Q: The target is bacterial cytochrome c-551: MKSLSLLIAVGATVFSMSSMAAPDEDAAMKLAKDSGCTKCHSVDKTKKGPAYQKTAAKFKGKADAESKIYDSLTKPHKVKFEDGTEEEHKLVKSKDEAQIRNLVQWILAQ

The starting design is a 75-residue minibinder: SLMEQIDQAFEQVDNNPEQMKQVAQQYYQQIEQRDQQQGAGATREDRRHFLRILAKKGVLDEFPDDQFKRLMKRQ

Predicted complex (target, then binder):
């Protein structure tokens, strides 16, 4: 009889919107300087450690980028330099998870 | 502008680490002088730009904590 069928409710697709907030650059520079990272790193010049631009390029598109950089900043390990010497890698001097992850994001944004 | 002067100065010495340190100290003093004469609010954009260049060129560590904190002041 009636040709009017109620159209079925549109399925709600829940889009997980990732927050893409830019890192706090001032906070990242402060933590890096306070922790001694800037003695070996800069954004575009390799010093005793790689430029952060090289680190960001190395991890571009890698799902484990955040965790690997985080571990490098928080877990004791040694690094080997081009002259064959080894040193303990400096660790961040903060225990604040949000501050550390902000620095990780700032490094990856370079 | 001061921002443009800073950019040009660091590019001119980009391959000379000792001259880059000298340029960094010269512009820090110039910014400090302007800060004292005109107030921290007037120098805020120049200080933020300078900090970015220091981090970019690898000379941020040349500044002791008190000087670094003055550059970071919001006012």
């Amino acid at each position: 009889m009636k040709s009017l069928s109620l159209l079925i409710a549109v399925g709600a697709t829940v889009f997980s919107m990732s927050s893409m907030a830019a890192p706090d650059e001032d906070a990242a520079m402060k933590l890096a300087k306070d922790s001694g990272c800037t003695k070996c790193h800069s954004v575009d010049k390799t010093k005793k450690g790689p430029a952060y631009q090289k680190t960001a390029a190395k991890f571009k598109g890698k799902a484990d980028a955040e965790s690997k950089i985080y571990d490098s900043l928080t877990k004791p390990h040694k690094v080997k330099f081009e002259d064959g010497t080894e040193e303990e890698h400096k660790l961040v001097k903060s225990k604040d998870e949000a501050q550390i992850r902000n620095l990780v994001q700032w490094i990856l944004a370079q | 502008s001061l921002m443009e002067q800073i950019d040009q100065a660091f590019e001119q010495v980009d391959n000379n680490p000792e001259q880059m340190k000298q340029v960094a100290q010269q512009y820090y003093q110039q910014i400090e002088q302007r800060d004292q004469q005109q107030g921290a609010g007037a120098t805020r954009e120049d200080r933020r730009h300078f900090l970015r260049i220091l981090a970019k060129k690898g000379v941020l560590d040349e500044f002791p904590d008190d000087q670094f904190k003055r550059l970071m002041k919001r006012q």

Where do they meet?

A: The target offers acidic E25, D26 and D44, lysines K30, K33, K39, K45 and K47, and nonpolar M29 and V43. The binder mainly uses helices 3 and 4 and the loop between them. All structures and outcomes here are computed predictions, with nothing measured.

Q: Round one makes L60M and M72D. The binder's loop residue L60 rests on target K33, and M72, in helix 4, on target D26 and K30. Do they make the binder less effective?

A: Yes, it is predicted to be less effective. No reliable pose emerges to explain why, and the starting design remains the current lead.

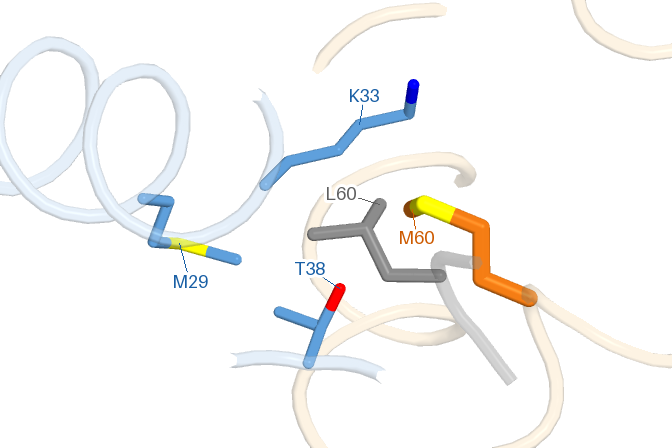
L60M with target M29, K33 and T38, showing the old side chain in gray, the new in orange and target residues in blue. Dashes in these pictures mark polar contacts in a single prediction; the text counts only contacts that most of the models share.

Q: Binder D61 lies against target T38 and salt-bridges K39. Does a D61Y, L60I variant bind less well than the current lead?

A: Yes, less well by prediction. Its placement is uncertain, though losing an acid beside lysines may hurt.

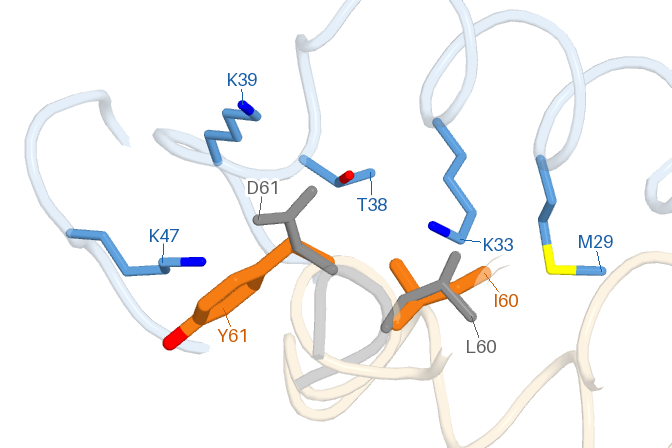
D61Y and L60I with target M29, K33, T38, K39 and K47.

Q: K57, in binder helix 3, salt-bridges target D44. Is K57R neutral?

A: No, it is modelled as detrimental. There is no dependable pose, but keeping the charge is apparently not enough.

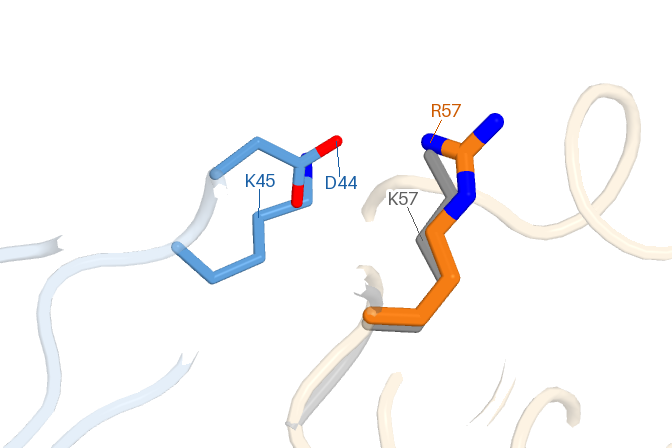
K57R with target D44 and K45.

Q: Binder L51, in helix 3, grazes target M29. What is your estimate for L51I with L60V?

A: Binding weakens, by this estimate, and the pose is unresolved. Both replacements branch near the backbone and may fit poorly.

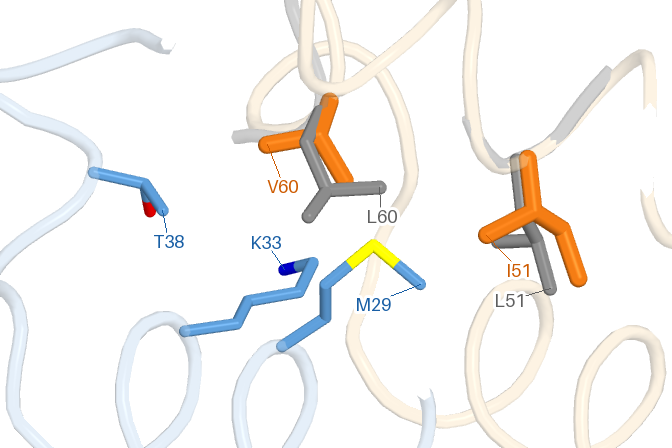
L51I and L60V with target M29, K33 and T38.

Q: M20, in binder helix 2, touches target K45, while loop residue P64 has no steady contact. Do M20R and P64Q make the binder less effective?

A: No, more effective by prediction, so this becomes the current lead. R20 still touches K45 despite their like charges, Q64 has no steady partner, and binder K56 gains a backbone hydrogen bond to target S42. The backbone may settle better, but neither mutation can be credited alone.

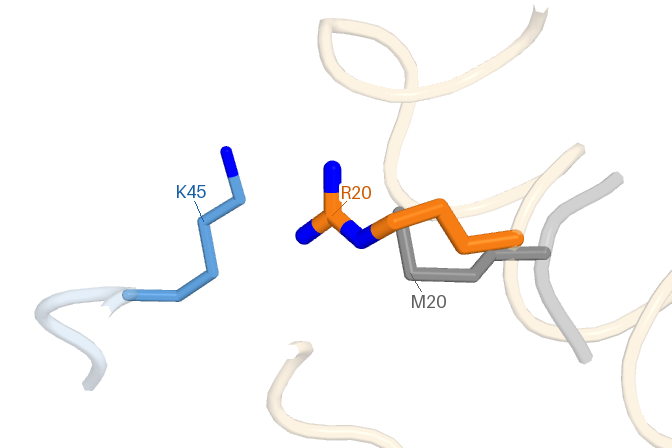
M20R with target K45.

Q: Back at the loop facing target K33, T38 and K39, does L60I with D61N bind less well?

A: Yes, less well in the model, so both are dropped. I60 touches target K33 and T38, and N61 hydrogen-bonds to T38 and the K39 backbone. These may not repay the lost salt bridge.

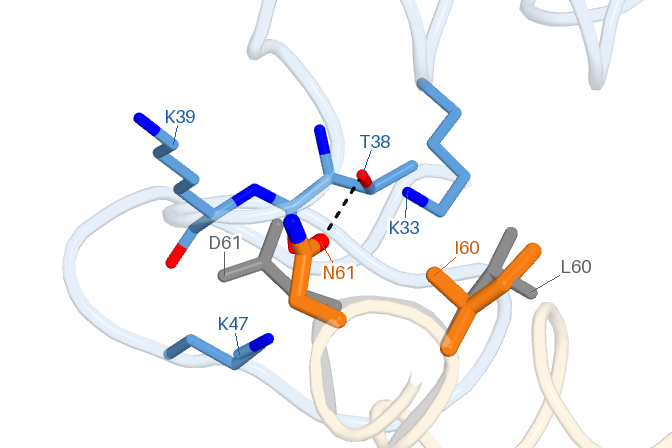
L60I and D61N with target K33, T38, K39 and K47.

Q: Binder K56 touches target V43 and bonds through its backbone to S42 and D44; binder G58's backbone bonds to target K47. Is K56D with G58L neutral?

A: No, it is predicted to be highly detrimental, with no trustworthy pose. Aspartate may repel D44, and leucine may resist a turn that glycine allows.

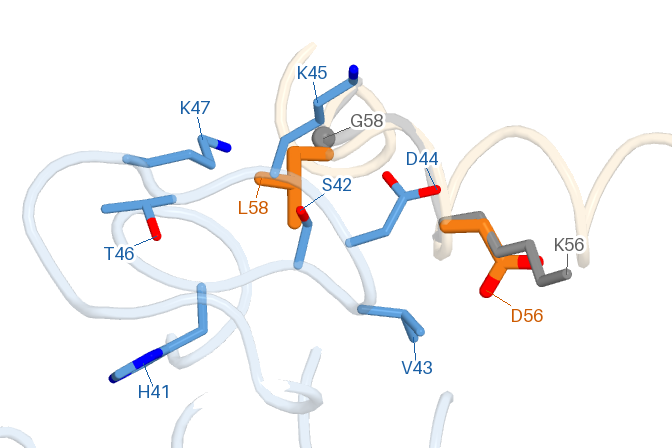
K56D and G58L laid onto the earlier pose, with target H41 through K47.

Q: What about R20M, reverting the residue beside target K45, with F68L in helix 4, where the ring rests on target K30 and K33?

A: Estimated binding weakens, so the lead stands. M20 touches K45 and L68 keeps only K33. Binder L60 loses target K33, and binder D61 loses target K39, suggesting that the ring helps seat the loop, though the reversion may also matter.

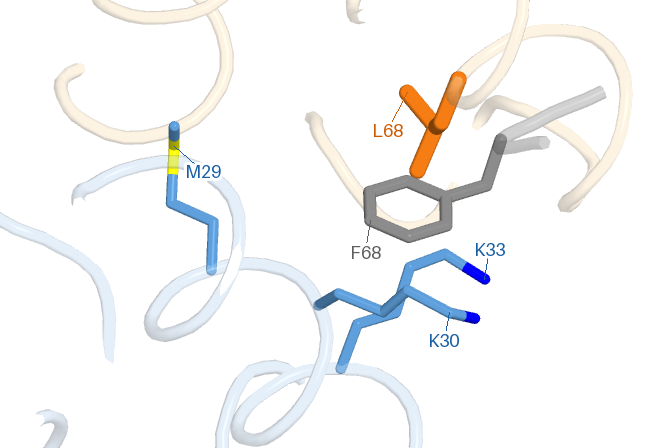
F68L with target M29, K30 and K33.

Q: D65, in binder helix 4, only brushes target K33 in this lead. Does D65M make the binder less effective?

A: Yes, far less, by prediction. No reliable pose emerges, and so faint a contact hardly explains the drop, though the negative charge may matter.

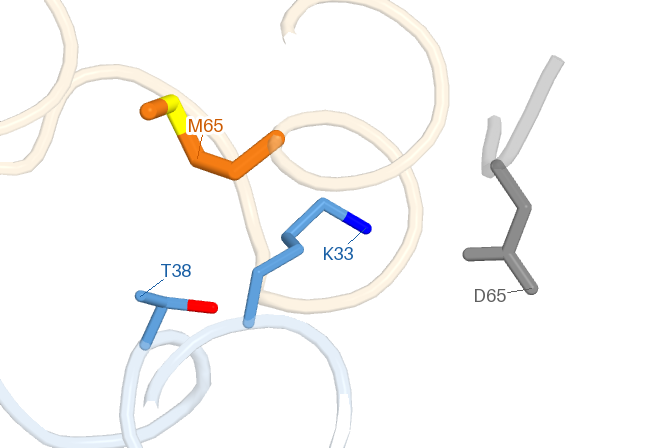
D65M laid onto the earlier pose, with target K33 and T38.

Q: Binder M72 now leans on target D26. Does the M72E variant bind less well?

A: Yes, it is expected to, and is set aside. E72 salt-bridges target K30, but binder L51 loses target M29 and binder K56 loses its bond to target S42. Those losses may outweigh the new pair.

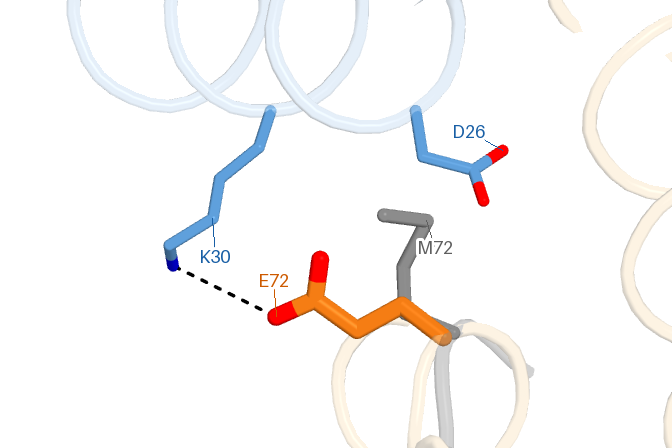
M72E with target D26 and K30.

Q: The binder's loop residue F63 bonds through its backbone to target K33. Is F63G neutral?

A: No, it is computed to be severely detrimental, with an uncertain pose. Glycine could make the same bond, so the cause may be a floppier loop or lost packing within the binder.

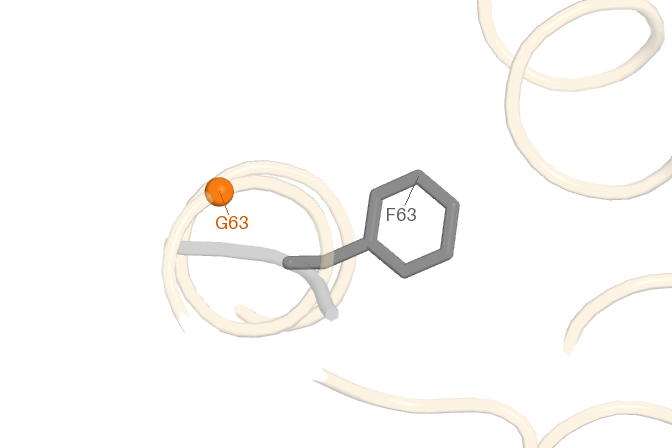
F63G laid onto the earlier pose, with no target residue close enough to draw.

Q: A55, in binder helix 3, touches target M29 and pairs backbones with target V43. What is your estimate for A55M with M72E?

A: Binding strengthens, by this estimate, and both enter the lead. M55 keeps the backbone bond and reaches target M29, T38, Y52 and W106, while E72 salt-bridges target K30. Since M72E alone hurts, the gain points to A55M, whose long, flexible side chain probably fills a largely nonpolar hollow.

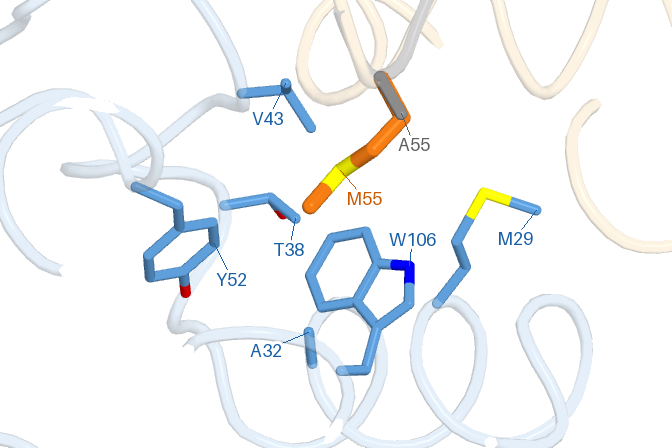
A55M with target M29, A32, T38, V43, Y52 and W106.

Q: K69, in binder helix 4, has no lasting target contact. Does K69E make the binder less effective?

A: No, more effective in the model, and it is kept. E69 has no steady contact either, but an acid may suit the lysine-rich surface from a distance.

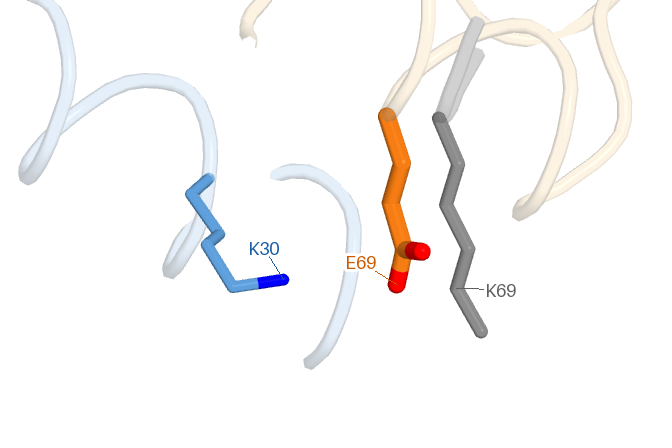
K69E with target K30.

Q: Binder D65 now salt-bridges target K33. Does D65M bind less well than this lead?

A: Yes, far less well, by prediction. M65 touches K33, but binder F63 and F68 both lose their hold on that lysine. The aspartate seems to position K33 for its neighbors.

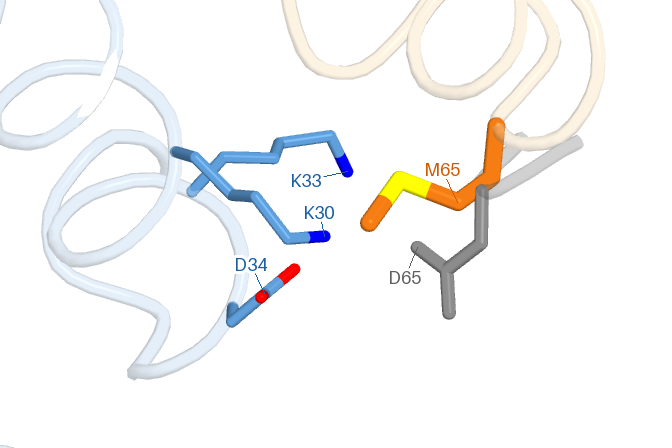
D65M with target K30, K33 and D34.

Q: E4, in binder helix 1, makes no steady target contact. Is E4Q neutral?

A: Yes, predicted neutral, and the lead is unchanged. Q4 also lies away from the interface.

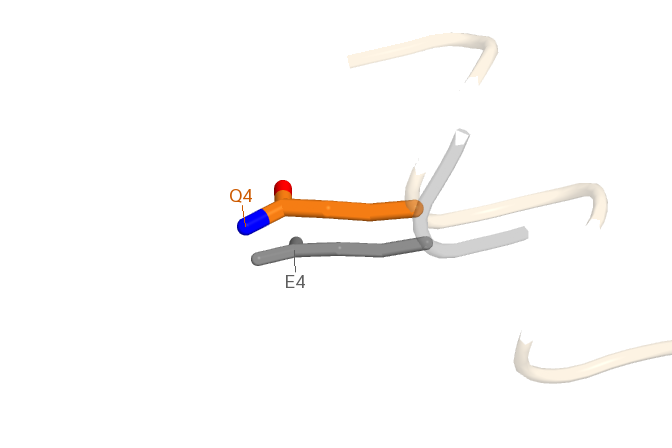
E4Q, with no target residue near enough to draw.

Q: And your estimate for D46L, at a helix 3 position without a target partner?

A: It preserves binding, by this estimate, and is not carried forward. The leucine finds no partner either.

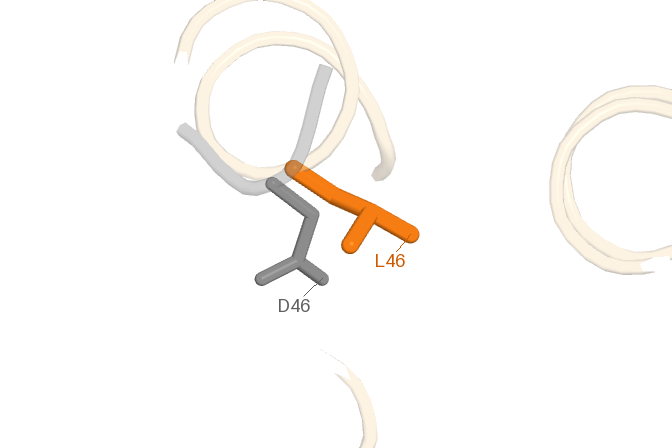
D46L, with no target residue within drawing range.

Q: P17, in binder helix 2, has no consistent target contact. Does P17R make the binder less effective?

A: No, it is predicted to be more effective, and becomes the lead. R17 sits near the like-charged target K47, while binder D61 trades its target K39 salt bridge and T38 hydrogen bond for a bridge to K47. These contacts do not clearly explain the gain.

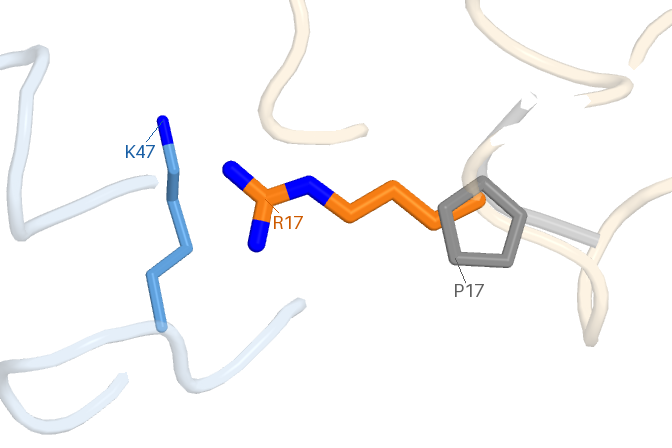
P17R with target K47.

Q: Which design is best overall?

A: The one carrying P17R, M20R, A55M, P64Q, K69E and M72E. It has a confidently modelled interface and is predicted to bind far better than the start: SLMEQIDQAFEQVDNNREQRKQVAQQYYQQIEQRDQQQGAGATREDRRHFLRILMKKGVLDEFQDDQFERLEKRQ

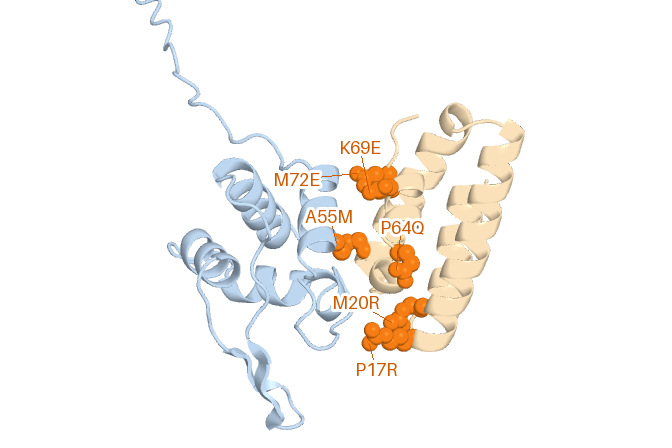
The final complex, with the target pale blue, the binder pale orange and changed side chains as orange spheres.

Q: What does this target want from a binder?

A: The predictions favor a long nonpolar side chain, methionine, at binder position 55, against target M29 and W106. Around target K33 they favor aspartate at 65 and phenylalanine at 63, and probably at 68. Binder residues 55 to 58 hold the target's S42 to K47 loop largely through backbone bonds, with lysine preferred to arginine at 57 and K56 and G58 best left alone.

They also favor glutamate at 69, arginine at 17, and R20 with Q64, for less obvious reasons. Every variant altering binder L60 or D61 fares worse, though always as a double mutation. Avoid stripping acids that face the target's lysines or putting glycine at 63, and do not assume that a new salt bridge helps: E72 makes one, yet alone it weakens predicted binding.